The target is a YhcG N-terminal domain-containing protein from the spotted fever group, and the sequence here may be just one domain of it.

Target sequence: MKGLSYQNLSYMRQFFAKYNNDKILQQAVEEIPWSHNIIIFSKLKNINQRIWCAQQTIENGWSRNVLSLQIKSNLHERSARRKV

The site is mostly helical. It combines nonpolar target side chains (L9, M12, F15, F16, Y19, V29, W34, F41) with the basic R13, the acidic E30 and E31, and an N-terminal loop carrying L4. The binder is a 77-residue minibinder with three helices.

Starting design: SEEDKELLKFVAKVPLVGVIKLEELIKSGKGTEEAYAKIYDEVVSKIKDRIKNTPNISKKAVNGAKNFLDIFELAFQ

Folding the sequences together gives this model.
């Protein structure tokens, strides 16, 4: 069985634990079209990046094209700071 | 609906418990491929059974639960 690295399991634990207590993540999983979810999970490996992209998609109403461009930019540069 | 909310809580909680069990087996050094597969299959089966056995849930909630299942399954590929 693949995916049993400590890093992968820690990312999964954080994802599912945040879901129970994070309304934005709950909405993302329920409301984001499956095509957006496929893009997020196929293009990003880091669970925190996956959560962030899902949150931004909901808050900003990103289309598939905008989501893909944001992921591409974030993969090359992690210099963008989160707005508080 | 309350059924929708309970389903989505379930499909997030069951994978969380499963991942914790996997982490504990790995840390103990006592894990086997059979034990890992058993935990994985339990999570998948519980989610599928809950979706099947929860009448009157919305299509939105069913899709959300299936998305969680897919996320869990993809994480082990």
């Amino acid at each position: 069985m693949k995916g049993l690295s400590y890093q992968n399991l820690s990312y999964m634990r954080q994802f599912f634990a945040k879901y129970n207590n994070d309304k934005i993540l709950q909405q993302a999983v329920e409301e984001i079209p499956w095509s957006h979810n496929i893009i997020i999970f196929s293009k990003l490996k880091n669970i925190n990046q996956r959560i962030w992209c899902a949150q931004q998609t909901i808050e900003n109403g990103w289309s598939r094209n905008v989501l893909s461009l944001q992921i591409k930019s974030n993969l090359h540069e992690r210099s963008a700071r989160r707005k508080v | 609906s309350e059924e929708d909310k309970e389903l989505l809580k379930f499909v997030a909680k069951v994978p969380l418990v499963g991942v914790i069990k996997l982490e504990e087996l790995i840390k103990s050094g006592k894990g086997t491929e059979e034990a890992y597969a058993k935990i994985y299959d339990e999570v998948v089966s519980k989610i599928k059974d809950r979706i099947k056995n929860t009448p009157n849930i919305s299509k939105k909630a069913v899709n959300g639960a299936k998305n969680f299942l897919d996320i869990f399954e993809l994480a082990f590929q």

Every structure and every effect on binding described here comes from computational prediction, not measurement. Each candidate is built on the best design so far, called the template, and compared with it. The first template is the starting design, which cannot be placed reliably on the target.

## Candidate 1: A37->G

A37->G, in binder helix 2, makes no real predicted difference. Glycine removes a methyl group and tends to loosen a helix, but the binder's placement is uncertain with either residue. A37 stays.

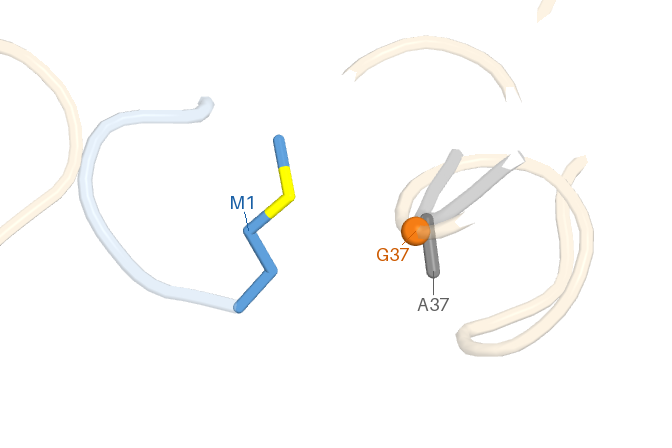
A37->G near target M1, with the old side chain in gray, the new one in orange and target residues in blue. Only one of the repeated predictions is pictured each time, with dashes for its possible hydrogen bonds; a bond that most other predictions lack is treated as absent in the text.

## Candidate 2: D70->E

With D70->E in binder helix 3, the predicted effect is neutral. The side chain lengthens and keeps its negative charge, and the binder still has no settled position. The template is unchanged.

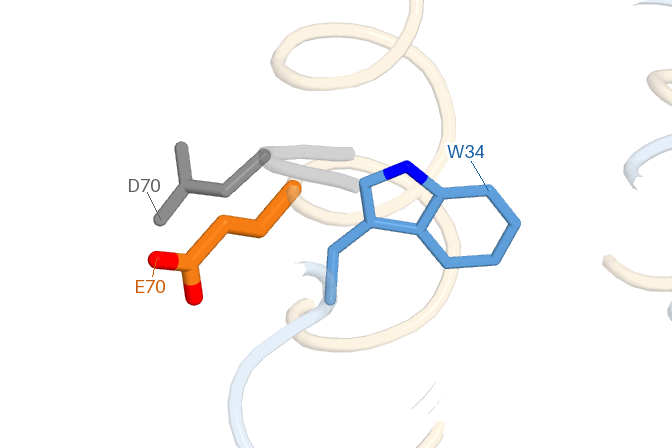
D70->E with target W34.

## Candidate 3: L8->V, A12->G, E33->Q, F76->Y

Together, L8->V and A12->G in binder helix 1, E33->Q in helix 2 and F76->Y in helix 3 underperform in silico. Valine and glycine suit helices less well than the residues they replace, which may matter. Without dependable contacts, no single mutation can be blamed, and all are dropped.

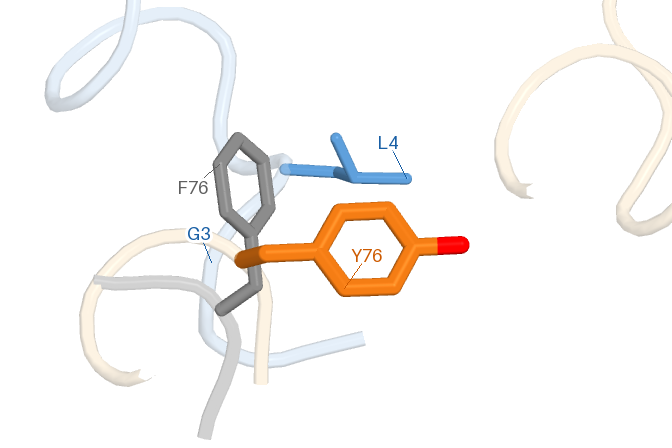
F76->Y with target G3 and L4, the old binder laid onto the new pose.

## Candidate 4: L16->V, I71->Q

For L16->V in binder helix 1 and I71->Q in helix 3, the predicted effect is negative. Both reduce nonpolar surface, a plausible handicap at so hydrophobic a site, though the placement is too uncertain to confirm it. Neither is kept.

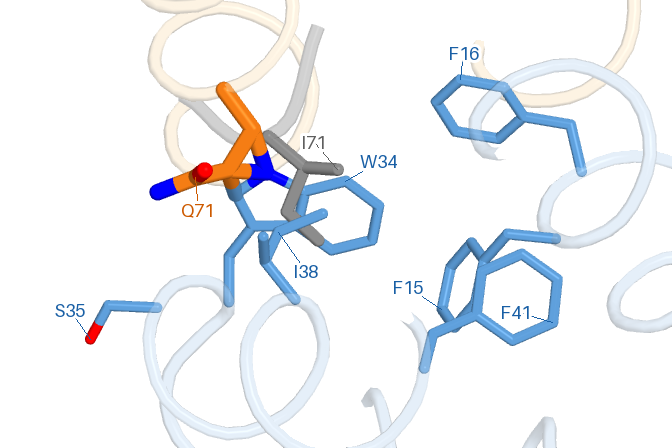
I71->Q with target F15, F16, W34 and F41.

## Candidate 5: L8->Y, D70->Y

L8->Y and D70->Y leave predicted binding about where it was. Adding aromatic rings to binder helices 1 and 3 does not settle the binder on the target, and the template stays.

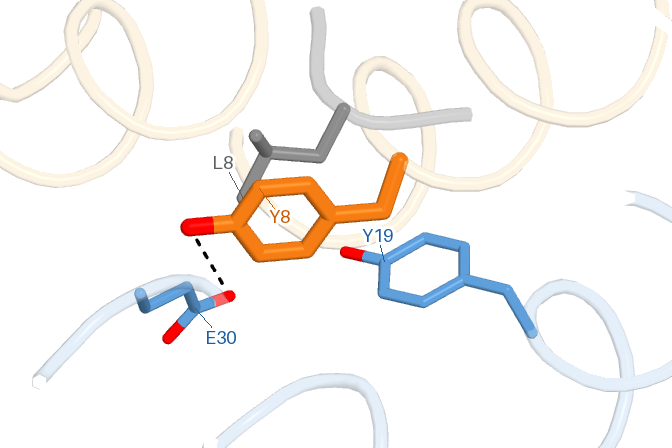
L8->Y with target Y19 and E30.

## Candidate 6: F76->N

F76->N, near the end of binder helix 3, underperforms in silico. A small polar amide replaces a large hydrophobic ring. The loss of nonpolar bulk may be the cause, but there are no trustworthy contacts to check. F76 is retained.

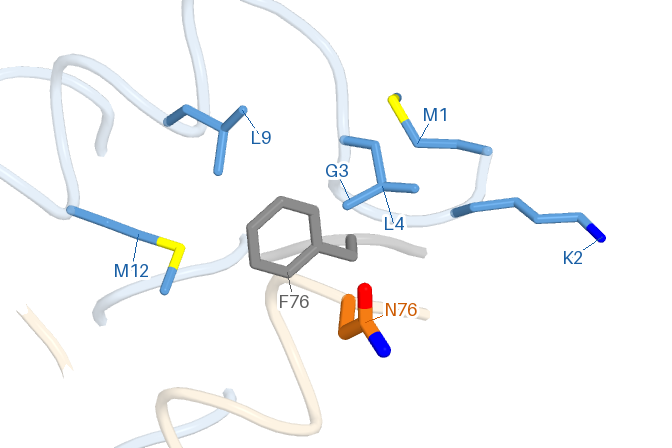
F76->N with target L4, L9 and M12.

## Candidate 7: F72->L

The predicted effect of F72->L, also in binder helix 3, is negative. Leucine is hydrophobic but lacks the broad, flat face of a ring, which this position may prefer. The binder's placement remains unresolved, and the mutation is discarded.

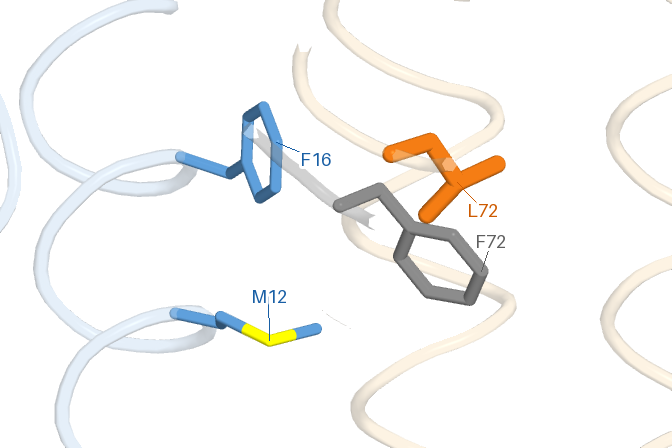
F72->L with target M12 and F16.

## Candidate 8: F72->Y

F72->Y performs on a par with the template in silico. The binder now takes a defined position, with its Y72 against target M12 and F16, although this brings no clear predicted gain. Since tyrosine is tolerated and leucine is not, the ring seems to be what counts. F72 stays.

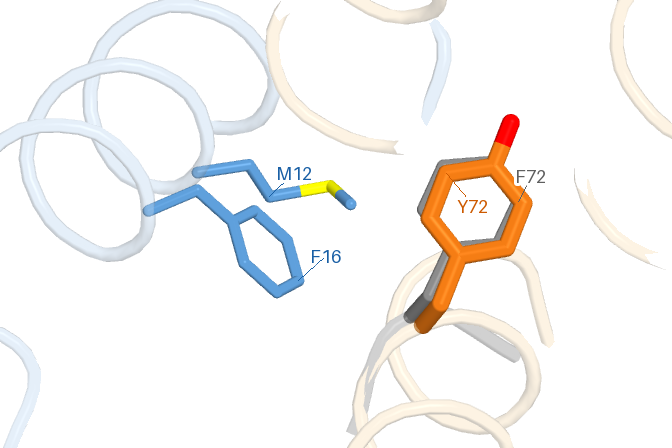
F72->Y with target M12 and F16.

## Candidate 9: F68->L

F68->L, in binder helix 3, outperforms the template in silico by a wide margin. Where the template has no reliable placement, L68 nestles among target F15, F16, Y19 and V29. The likely explanation is fit: this largely aromatic pocket accepts a compact, flexible side chain more readily than another rigid ring. This candidate becomes the template.

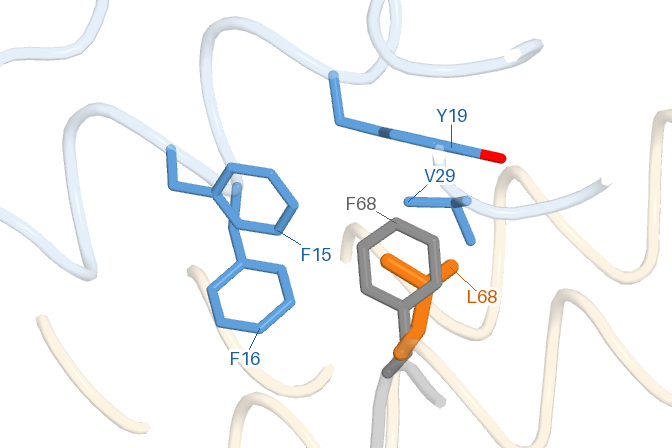
F68->L with target F15, F16, Y19 and V29.

## Candidate 10: K60->R, D70->R, I71->L, A75->L

K60->R, D70->R, I71->L and A75->L, all in binder helix 3, have a positive predicted effect. Like the lysine, R60 lies against target E30 and E31, but the salt bridge moves from E31 to E30. R70 still touches target W34, without the hydrogen bond that D70 makes. L71 keeps target F15 and F41 and adds W34. L75 gives up a backbone hydrogen bond to target N8, while extending its packing from M12 to N8 and L9.

Elsewhere, binder E33 and Y40 lose target M1, and binder F72 loses target M12. Broader hydrophobic coverage may outweigh these losses, though the credit belongs to the set. All four mutations enter the template.

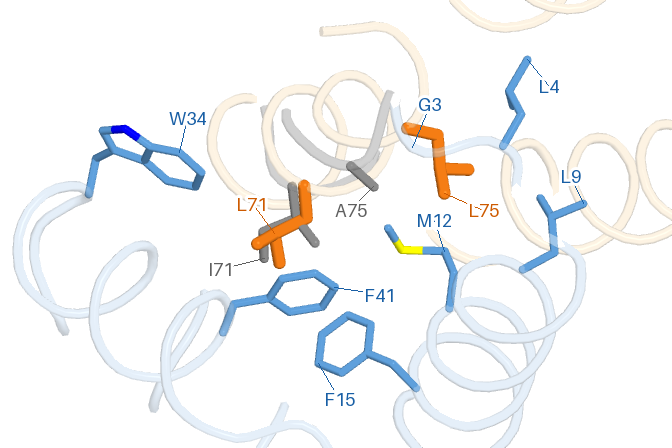
I71->L and A75->L with target L9, M12, F15, W34 and F41.

## Candidate 11: R70->P

R70->P underperforms in silico. Both residues touch target W34, so the contacts do not explain the drop. Proline lacks a backbone NH and may distort binder helix 3, which carries much of the interface. R70 is kept.

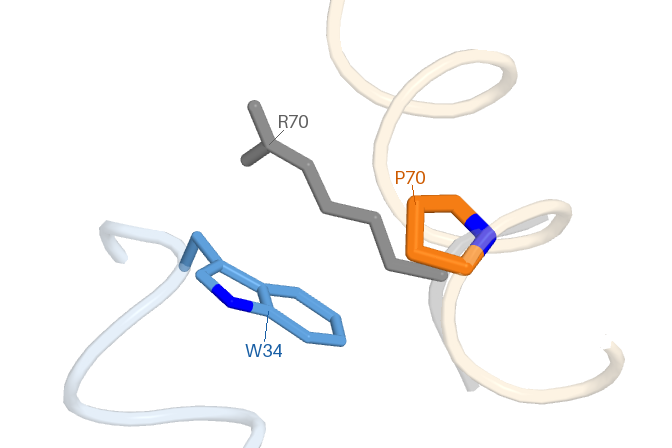
R70->P with target W34.

## Candidate 12: A12->P

For A12->P in binder helix 1, the predicted effect is negligible. P12 keeps the alanine's contact with target Y19 and adds N20, while binder V19 gains target F16. Extra contact may be offset by proline's cost to the helix. The template does not change.

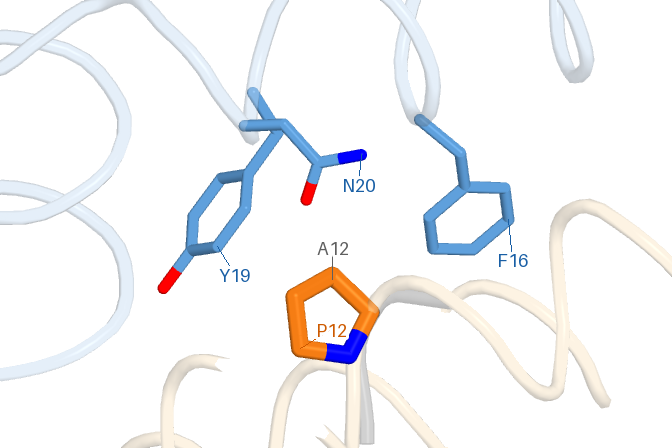
A12->P with target F16, Y19 and N20.

## Candidate 13: P15->A

P15->A outperforms the template in silico. Either residue rests against target F16, but the neighbors shift: binder K9 reaches target N20, and binder V19 trades target M12 for F16. Alanine probably lets helix 1 form more regularly along the target. The mutation is carried forward.

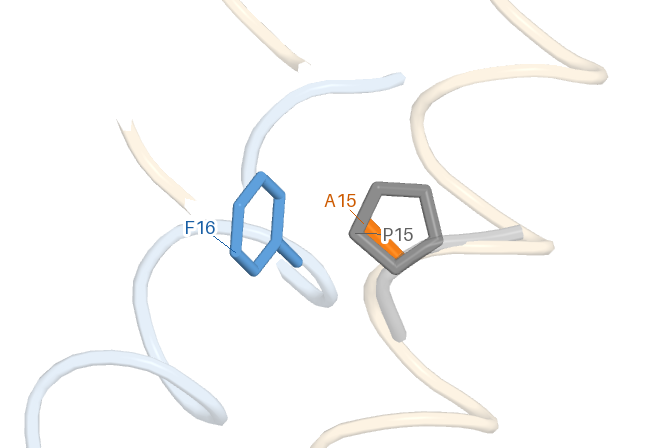
P15->A with target F16.

## Candidate 14: L22->D

The predicted effect of L22->D, in binder helix 1, is strongly negative. The leucine covers target L4 and L9, whereas aspartate reaches only L9 and puts a charge against a nonpolar surface, which is probably costly. Binder L74 also loses target W34. New contacts from binder V19 to target M12 and binder Y36 to target M1 do not compensate. L22 stays.

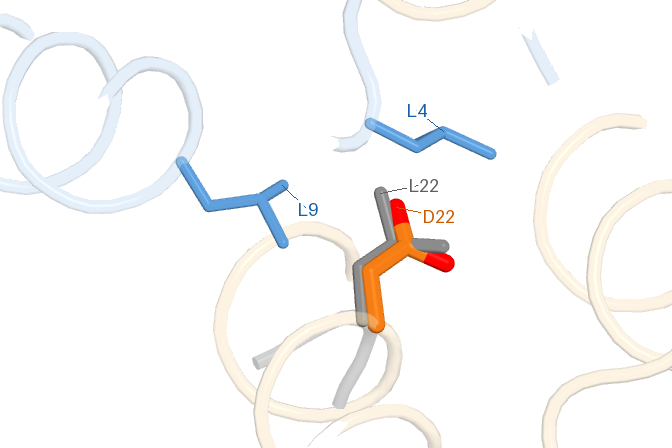
L22->D with target L4 and L9.

## Candidate 15: A12->P, R60->K, R70->F, L71->I

Combined, A12->P, R60->K, R70->F and L71->I underperform in silico. P12 touches target Y19, as alanine does. In the current template R60 forms salt bridges with both target E30 and E31, while K60 holds only E31. F70 adds target I38 to W34, and I71 exchanges W34 for target M12 and F16.

Binder V19 and L74 gain contacts, but binder E23 loses target Y6 and R13, and binder I26 loses target L9. The lost salt bridge and a looser helix 1 could explain the result, although no mutation is isolated. The set is dropped.

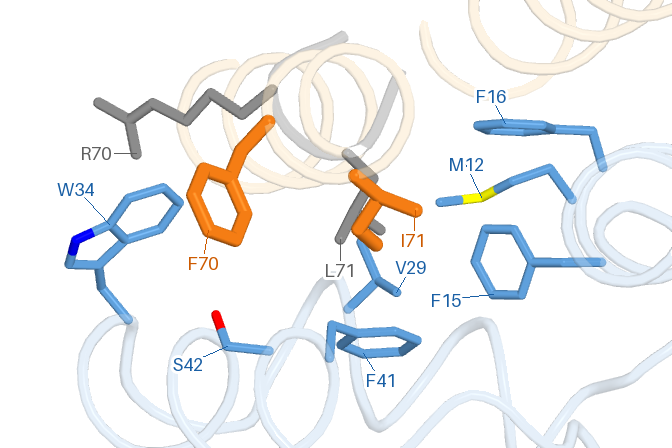
L71->I and R70->F with target M12, F15, F16, W34 and F41.

## Candidate 16: L8->Q, A12->V

For L8->Q and A12->V in binder helix 1, the predicted effect is positive. L8 lies against the charged target E30, whereas Q8 meets target Y19 and Q26 and hydrogen-bonds to N20. V12 extends the alanine's contact with target Y19 to F16 and N20, and binder K9 loses N20. An amide plausibly suits this polar rim while valine fills space beside the rings, but their shares cannot be separated. Both join the template.

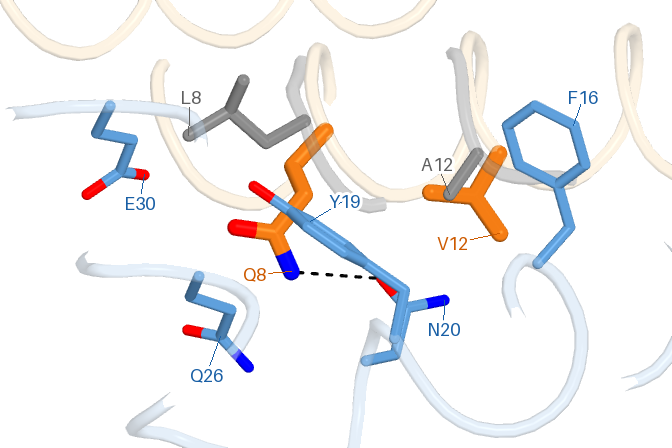
L8->Q and A12->V with target F16, Y19, N20, Q26 and E30.

## Candidate 17: L22->V

L22->V underperforms in silico. The shorter valine keeps target L9 but misses L4, and binder I26 loses target Y6 and L9. Aspartate also misses L4 and fares much worse, suggesting that this position needs both reach and nonpolar character. L22 is retained.

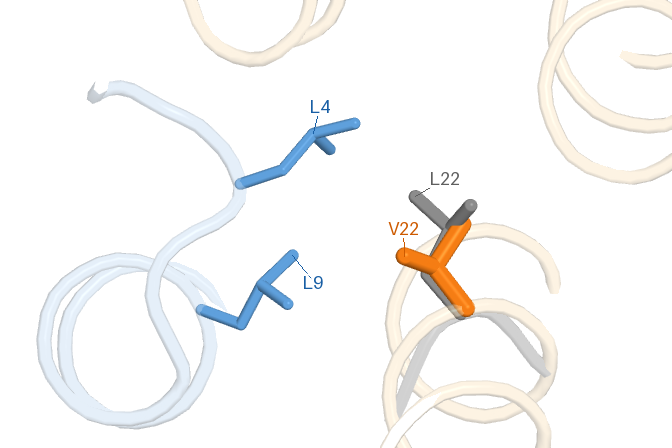
L22->V with target L4 and L9.

## The final design

The best design overall is candidate 16, which carries L8->Q, A12->V, P15->A, K60->R, F68->L, D70->R, I71->L and A75->L. It far outperforms the starting design in silico, and its interface is predicted with confidence.

Final design: SEEDKELQKFVVKVALVGVIKLEELIKSGKGTEEAYAKIYDEVVSKIKDRIKNTPNISKRAVNGAKNLLRLFELLFQ

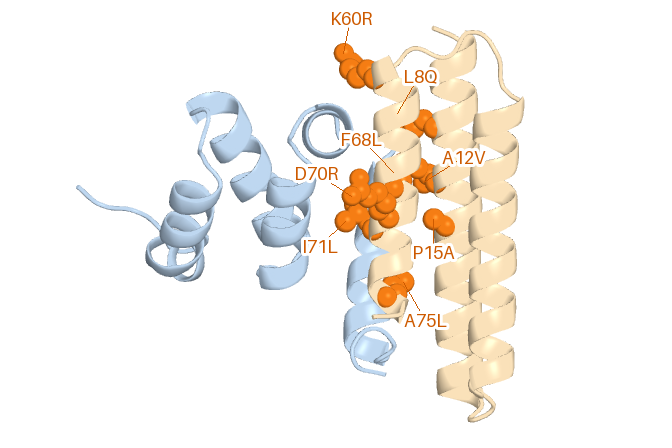
The final complex, with the target in pale blue, the binder in pale orange and side chains that differ from the start as orange spheres.

## What the target wants

The predictions favor a hydrophobic face formed mainly by binder helices 1 and 3. The clearest single preference is leucine over phenylalanine at binder position 68, in the pocket of target F15, F16, Y19 and V29. Binder L22 spans target L4 and L9, and an aromatic ring at binder position 72 meets target F16. Binder L71 covers target F15, W34 and F41, and binder L75 covers target L9 and M12, though these two are supported only as part of a set. Binder V12, A15, L16, V19, I26 and F76 extend the nonpolar face.

At the edges, the predictions favor matched polar groups: binder R60 with target E30 and E31, binder E23 with target R13, and binder Q8 with target N20. Binder N63 and N67 hydrogen-bond to the target backbone at E30 and V29. None of these polar residues is tested alone.

The predictions argue against a short or acidic side chain at binder position 22, leucine at 72, asparagine at 76, and proline at 15 or 70, although proline is tolerated at 12.